Client: What is the target, and how does the starting design sit on it?

The target, an AP2 domain-containing protein: MEKQNNRVSVYKGVGWHREQQKWRSSVSQSGVKYDCGYHDSEREAAKARDRKILALGLSKSLQILKPVE

The starting antibody Fv: VH: EVQLVESGGGLIQPGGSLRLSCVVSGFSINSHLMSWIRQAPGKGLEWVSVIIPGDDTDYADSVKGRFTISRDSSQNTLYLQMNSLRAEDTAVYYCARRPRRRHAWGQGTLVTVSS VL: DIQMTQSPSPLSASVGDRVTITCQASQDIHKRLNWYQQKPGKAPKLLIHDASNLQAGVPSRFSGSGSGTDFTFTISSLQPEDIATYYCQQRWDIERTFGGGTKVEIK

In silico complex, binder last:
Amino acid sequence: MEKQNNRVSVYKGVGWHREQQKWRSSVSQSGVKYDCGYHDSEREAAKARDRKILALGLSKSLQILKPVE
Amino acid sequence: EVQLVESGGGLIQPGGSLRLSCVVSGFSINSHLMSWIRQAPGKGLEWVSVIIPGDDTDYADSVKGRFTISRDSSQNTLYLQMNSLRAEDTAVYYCARRPRRRHAWGQGTLVTVSS
Amino acid sequence: DIQMTQSPSPLSASVGDRVTITCQASQDIHKRLNWYQQKPGKAPKLLIHDASNLQAGVPSRFSGSGSGTDFTFTISSLQPEDIATYYCQQRWDIERTFGGGTKVEIK
């Protein structure tokens, strides 16, 4: 499998973790950074970030898990 | 002002199906994390299922594949479809929203699964 | 899922006693832990949110502390009306799991 270098995501709070070869996400509020884990895709990393926002009730915009309508 | 009212419980045989409803007023369920929580007679509280904005869902292992959480935003109603019911599903079922607020829980509806 | 372990269960104490209940999370949940009181035949009532923040109208004899994985709930002077089962619940992820509960009884 060919090793991938640095990659940039279109999703806020999502980045490529070279050592894990996975997408990592996080969200920060009031000086606290919340790790949202490692994921195989950008979209899943962004979704995990949204789940953390909803779980904790953070004042951040959602990127994937938006209400329908 | 805020109300959550569960209904649809009753007596059902093992293997049967039942749909619970939770009619909500005072806030929109479409913009909130909504949960089902149950309590078997004489037992503790057990988280059952959650639905969040964007209709993403999750379930306790004990109900995966048998229960489905959903909502109807036009009627501001949360549902729990329970299939292949077992005796161990006997419980009072509560709907709940984000627990930090007043009136976060309904009063519950009893489901009894018995031959 | 995050597992929540409560102790003791059950607990007997006299009126006026200091009662302490502990809750341990299977992973770091920061301060995202709630405490509920449930009396027989009633829905649970939230007493404390985010480990230590007392809900409005809850008597000051109730308190909570802790962060990370270890949390403590305290009733400074047990009253007869405090007979209930107490539950912790983590609010770190959307799968809002509960501790097993602590039934508090008067001797």

Consultant: Structures and changes in binding alike are computed here, not measured. Numbering is sequential along each chain; antibody residues carry HC (heavy chain) or LC (light chain), and unprefixed residues are the target's.

CDR-H2 lies against L54 and L65, with HC D56 forming salt bridges to K47 and R51, and HC D58 to R51. CDR-L1 meets Y34 and L56, while CDR-L3 covers the helix carrying R51, A55 and L56.

Client: What happens with LC R32Y and LC I94V?

Consultant: Predicted affinity is much higher, and this variant becomes the parent sequence. In CDR-L1, tyrosine gives up arginine's hydrogen bond to the L56 backbone, but keeps the one to Y34 and packs against both residues. In CDR-L3, valine retains A55 and releases R51. An aromatic ring plausibly suits the Y34/L56 surface, though either swap could contribute.

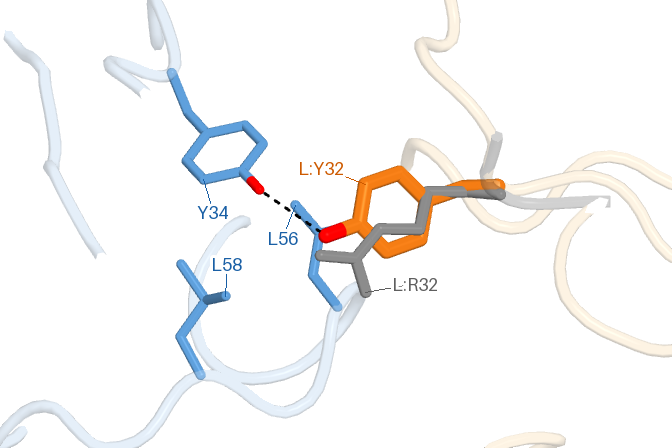
LC R32Y near Y34, L56 and L58, with the old side chain gray, the new one orange and target residues blue. Dashes in these pictures mark polar contacts in a single prediction; only those that persist from model to model count as bonds in the text.

Client: What about HC P53I with LC R91W?

Consultant: The modelled interface deteriorates. In CDR-H2, isoleucine keeps proline's contacts with L54 and P67 and adds K66. Tryptophan in CDR-L3 still rests on L56, but loses arginine's hydrogen bonds to the A55 and L56 backbone, which extra packing may not repay.

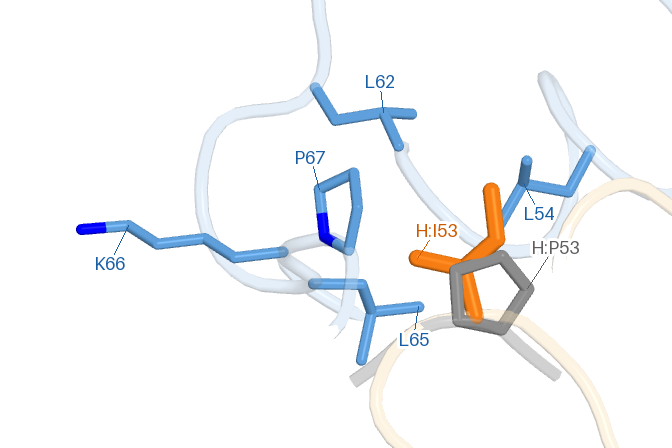
HC P53I beside L54, K66 and P67.

Client: And HC L33W with LC Y32I?

Consultant: This is expected to be a much weaker binder. No reliable pose emerges, so the new contacts are unknown. HC L33 in CDR-H1 only grazes L54 and A55, while isoleucine cannot supply the ring or hydroxyl that LC Y32 offers Y34.

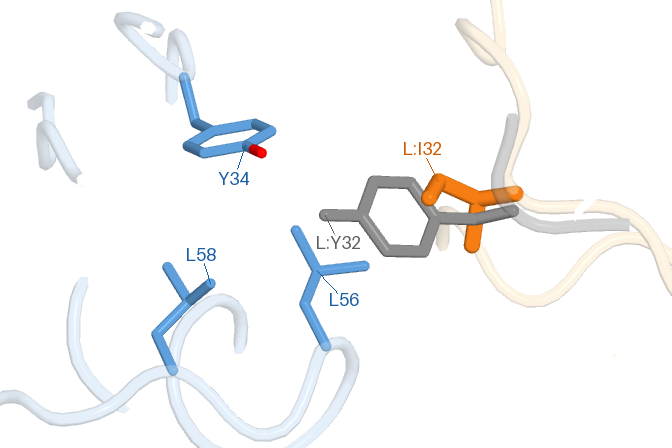
LC Y32I overlaid on the parent's pose, near Y34 and L56.

Client: How do HC P53T and HC G54P fare?

Consultant: Predicted affinity is about unchanged, so the parent sequence stays. Threonine trades L54 and P67 for L65, and the new proline loses glycine's faint contacts. HC L33 gains packing on L54 while HC D56 loses its K47 salt bridge, perhaps balancing out.

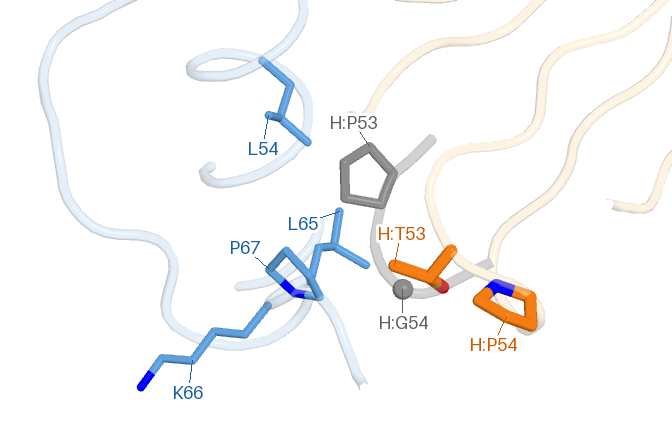
HC P53T and HC G54P near L54, L65, K66 and P67.

Client: What do HC R100G and LC R91Y do?

Consultant: The predicted effect is negative. Glycine removes only a glancing CDR-H3 contact with G57. Tyrosine, however, hardly reaches A55 and L56, whose backbone LC R91 hydrogen-bonds. Carbonyls near a helix end are good partners for arginine, making that the likelier loss.

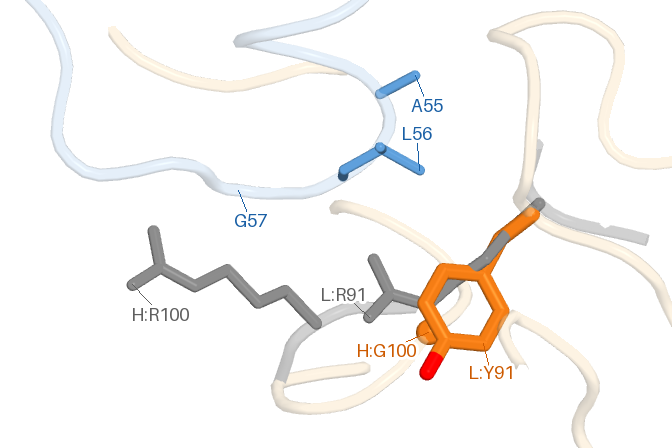
LC R91Y and HC R100G near A55, L56 and G57.

Client: Take HC D56S with LC Y32Q.

Consultant: The modelled interface deteriorates sharply. Short, neutral serine forfeits the salt bridges to K47 and R51 and the packing on K47 and L65. Glutamine keeps L56 but loses Y34. Both chains give up contacts, so the cost cannot be apportioned.

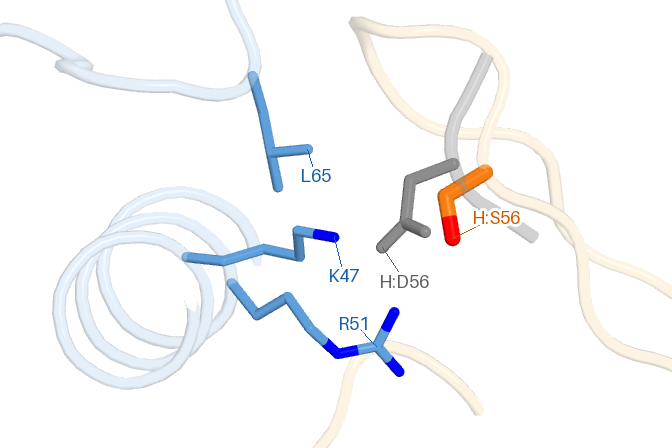
HC D56S beside K47, R51 and L65.

Client: What about HC R100L and LC R91K?

Consultant: Predicted affinity is lower. Leucine brushes G57 just as arginine does. Lysine preserves the charge at LC 91, yet loses the backbone hydrogen bonds and the packing on L56. This suggests that arginine's reach and branched hydrogen-bonding tip matter beyond charge.

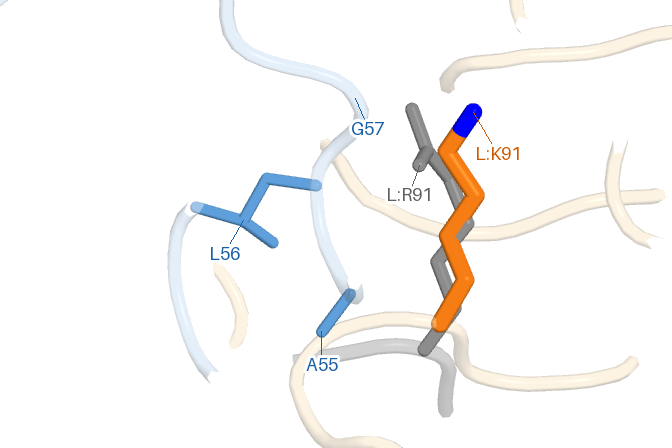
LC R91K near A55, L56 and G57.

Client: And HC R100D with LC R91Y?

Consultant: A much weaker binder is expected. Tyrosine again loses the backbone bonds, and aspartate makes no lasting target contact. This differs from the HC R100G variant only at HC 100, so aspartate appears less favorable than glycine there, though the contacts do not show why.

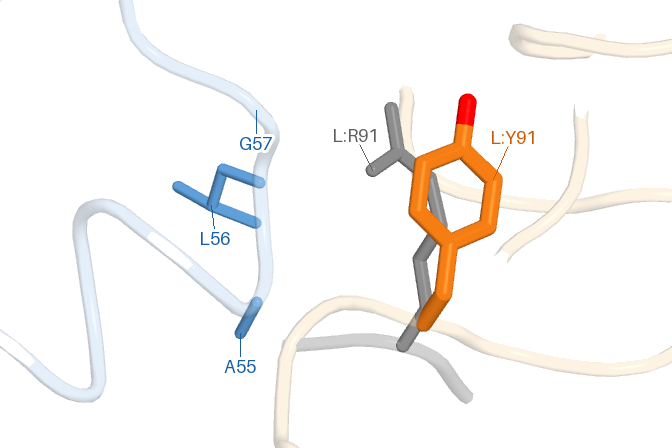
LC R91Y beside A55, L56 and G57.

Client: What comes of HC P53R with HC D58V?

Consultant: The predicted effect is roughly neutral, and neither swap is kept. Arginine packs against L54 and P67 as proline does. Valine gives up the R51 salt bridge, but LC D93 forms one with K52, which may compensate.

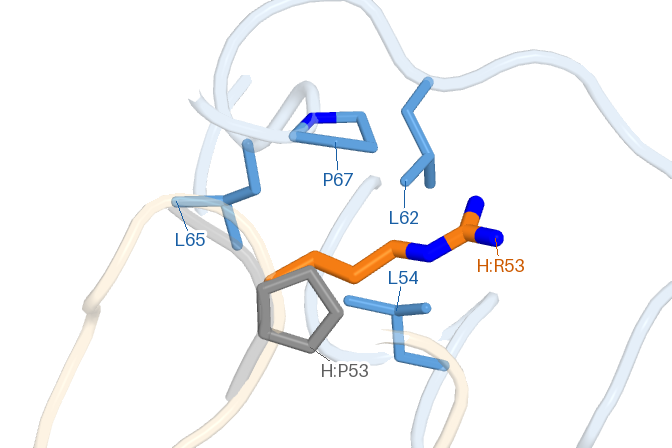
HC P53R near L54, L65 and P67.

Client: How about HC L33F and LC Y32I?

Consultant: Predicted affinity is far lower, and the variant's placement is uncertain. As with HC L33W, a ring replaces a leucine at the edge of L54 and A55, while the tyrosine that holds Y34 disappears. Since both variants share LC Y32I, the swaps cannot be judged separately.

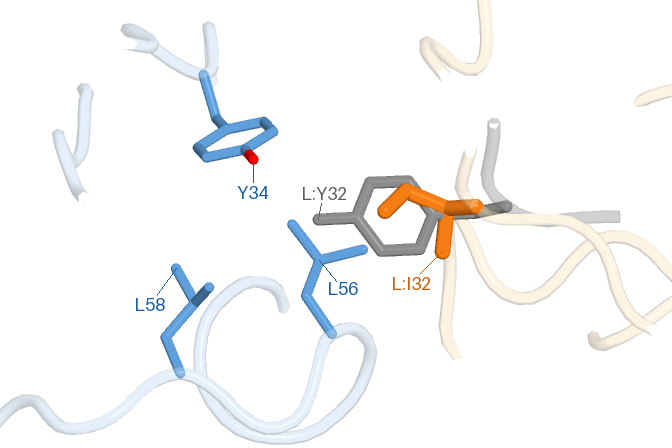
LC Y32I near Y34, L56 and L58.

Client: What about HC R100I with LC R96Q?

Consultant: The modelled interface holds about level, leaving the parent sequence in place. Isoleucine still skims G57. Glutamine in CDR-L3 loses arginine's packing and backbone hydrogen bond at A55, and LC V94 also leaves A55. A new bond from the HC T57 backbone to R51 may offset this.

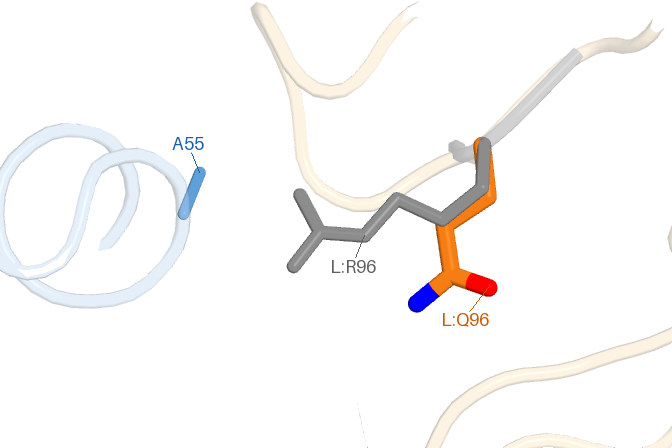
LC R96Q beside A55.

Client: And HC H32P with HC G54S?

Consultant: The modelled interface improves, making this the parent sequence. Proline in CDR-H1 just reaches L54, whereas histidine has no stable contact. Serine turns glycine's loose approach into packing on L65 and a hydrogen bond to the K66 backbone, plausibly suiting this exposed loop. LC D93 also pairs with K52, while HC D56 loses packing on K47.

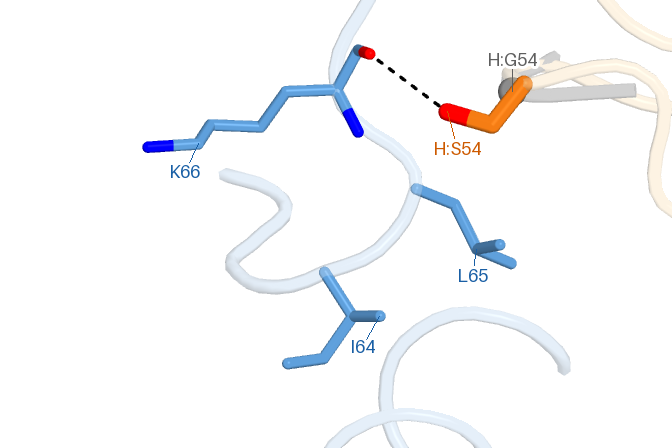
HC G54S beside I64, L65 and K66.

Client: What do HC P32M and LC W92I do?

Consultant: The predicted effect is strongly negative. Methionine loses the light touch on L54. In CDR-L3, isoleucine keeps L56 and the backbone bond to K52, but lacks tryptophan's packing on Y34 and K52, suggesting that a broad ring spans this patch better. HC S54 also loses its K66 bond.

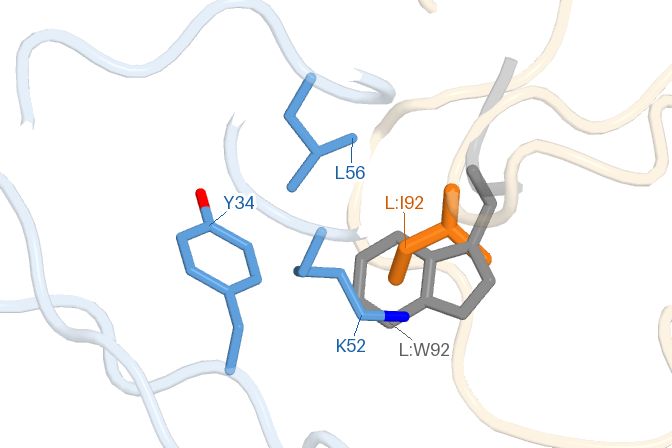
LC W92I near Y34, K52 and L56.

Client: Consider HC L33F with LC V94Y.

Consultant: Predicted affinity is much lower, with no dependable pose to inspect. Both swaps enlarge side chains near the same helix, where HC L33 grazes L54 and LC V94 sits against A55. Crowding is possible but unconfirmed.

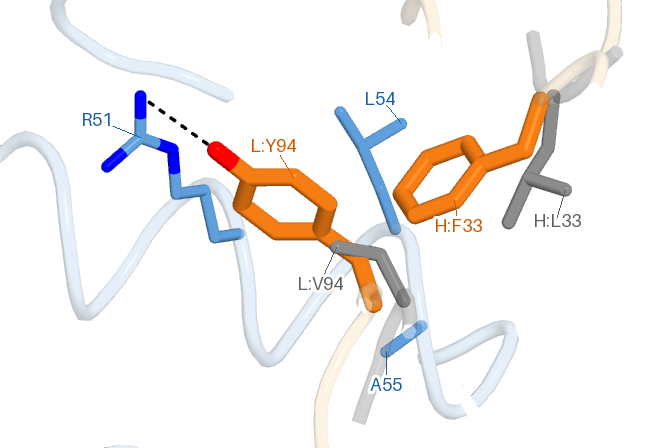
LC V94Y and HC L33F near R51, L54 and A55.

Client: What about LC Y32N and LC E95R?

Consultant: This is expected to be a weaker binder. Asparagine keeps L56 but loses Y34. In CDR-L3, arginine replaces glutamate's salt bridge to R51 with a like charge, although LC D93 takes up that pairing. The HC S54 bond to K66 and HC D56 bridge to K47 also vanish.

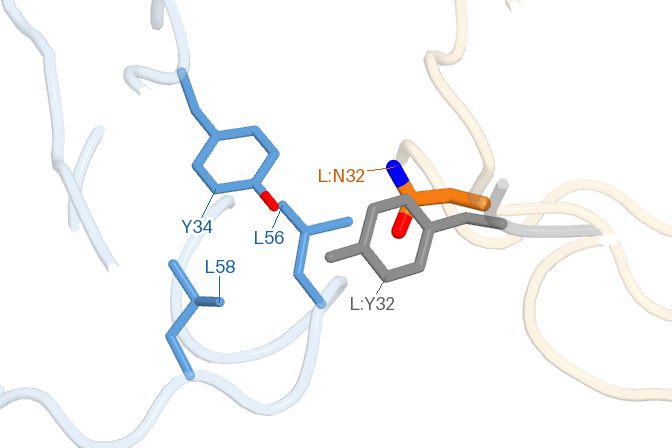
LC Y32N near Y34, L56 and L58.

Client: And LC Y32S with LC V94T?

Consultant: The modelled interface deteriorates greatly. Serine loses Y34 and scarcely reaches L56, while threonine, similar in shape to valine, still packs on A55. The missing ring is the likelier cause, though the heavy chain again loses its K66 bond and K47 bridge.

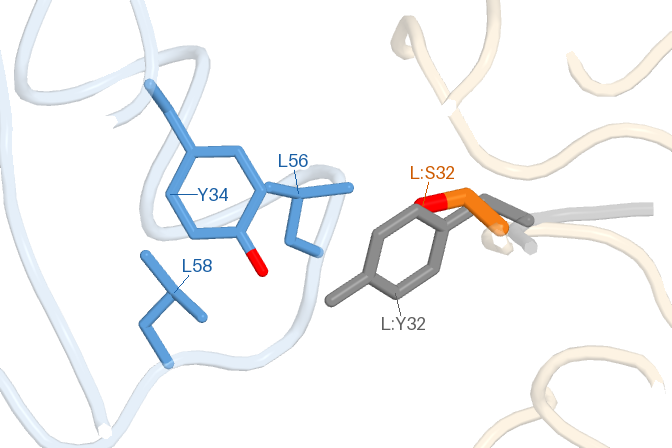
LC Y32S beside Y34, L56 and L58.

Client: How do HC I52Y and LC D93T fare?

Consultant: Predicted affinity is higher, and both swaps enter the parent sequence. In CDR-H2, tyrosine spans L54 and L65, where isoleucine reaches only L54. Threonine in CDR-L3 gives up the K52 salt bridge and merely brushes A55. HC L33 settles against L54, HC P53 shifts onto P67, and HC S54 trades its K66 bond for a backbone-to-backbone bond with L65. Fuller coverage of the two leucines may explain the gain.

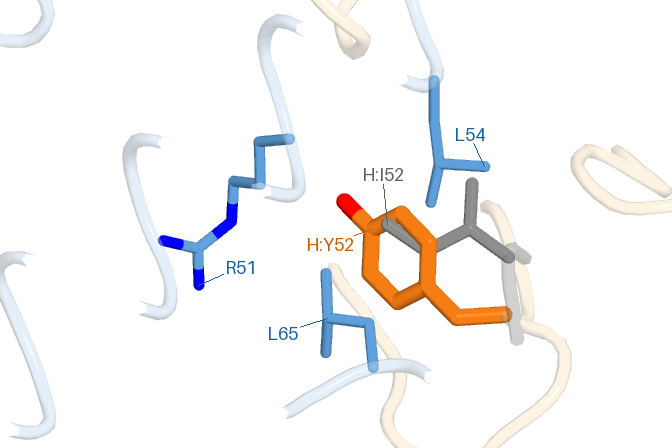
HC I52Y near R51, L54 and L65.

Client: What about HC L33Y with HC D58S?

Consultant: The predicted effect is negative. Tyrosine packs on L54 as leucine does, and serine loses the R51 salt bridge. LC E95 gains a bridge to R51 and LC W92 packs on K52, so the contacts do not fully explain the decline, particularly as the HC D58V variant holds level.

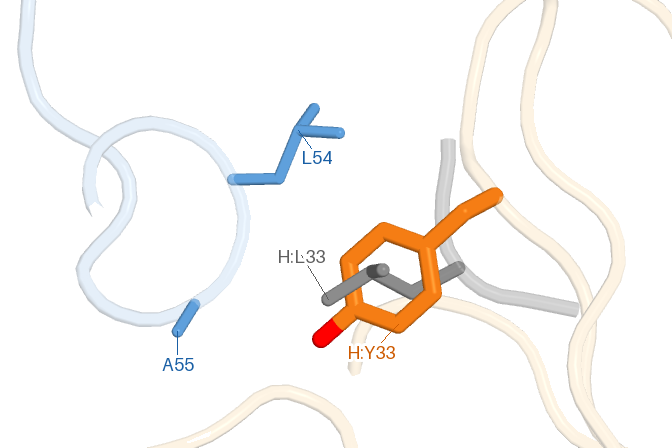
HC L33Y beside L54 and A55.

Client: Which design is best overall?

Consultant: The one combining HC H32P, HC I52Y and HC G54S with LC R32Y, LC D93T and LC I94V. Its predicted affinity is far higher than at the start, and its interface is confidently modelled.

Its sequence is: VH: EVQLVESGGGLIQPGGSLRLSCVVSGFSINSPLMSWIRQAPGKGLEWVSVIYPSDDTDYADSVKGRFTISRDSSQNTLYLQMNSLRAEDTAVYYCARRPRRRHAWGQGTLVTVSS VL: DIQMTQSPSPLSASVGDRVTITCQASQDIHKYLNWYQQKPGKAPKLLIHDASNLQAGVPSRFSGSGSGTDFTFTISSLQPEDIATYYCQQRWTVERTFGGGTKVEIK

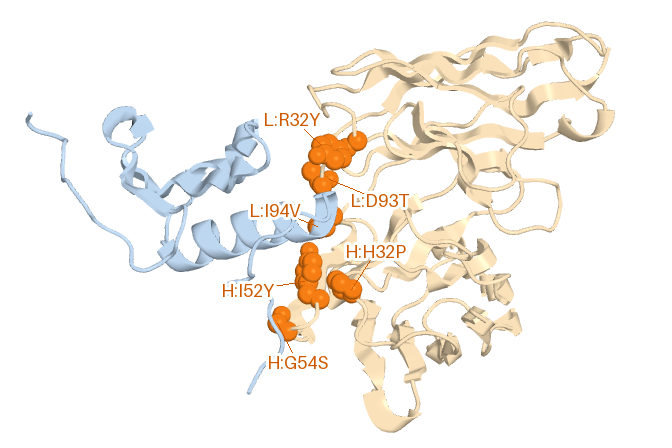
The final complex, with the target pale blue, the binder pale orange and side chains that differ from the start as orange spheres.

Client: So what does this target want from a binder?

Consultant: The predictions favor aromatic cover over two hydrophobic patches: LC Y32 and LC W92 on Y34 and L56, and HC Y52 across L54 and L65. They favor arginine at LC 91 to hydrogen-bond the A55 and L56 backbone, a small serine at HC 54 against the L65 loop, and a compact LC V94 beside A55. HC D56 and HC D58 complement K47 and R51, although HC D58 can be replaced in one pairing without a predicted loss. HC 53 and LC 96 also show some tolerance.

Avoid removing the rings at LC 32 or LC 92, replacing LC R91 even with lysine, putting aromatics at HC 33 or LC 94, removing the HC D56 charge, or placing aspartate at HC 100. Because the swaps come in pairs, these preferences are inferences, best supported where the pattern recurs, as at LC 32 and LC 91.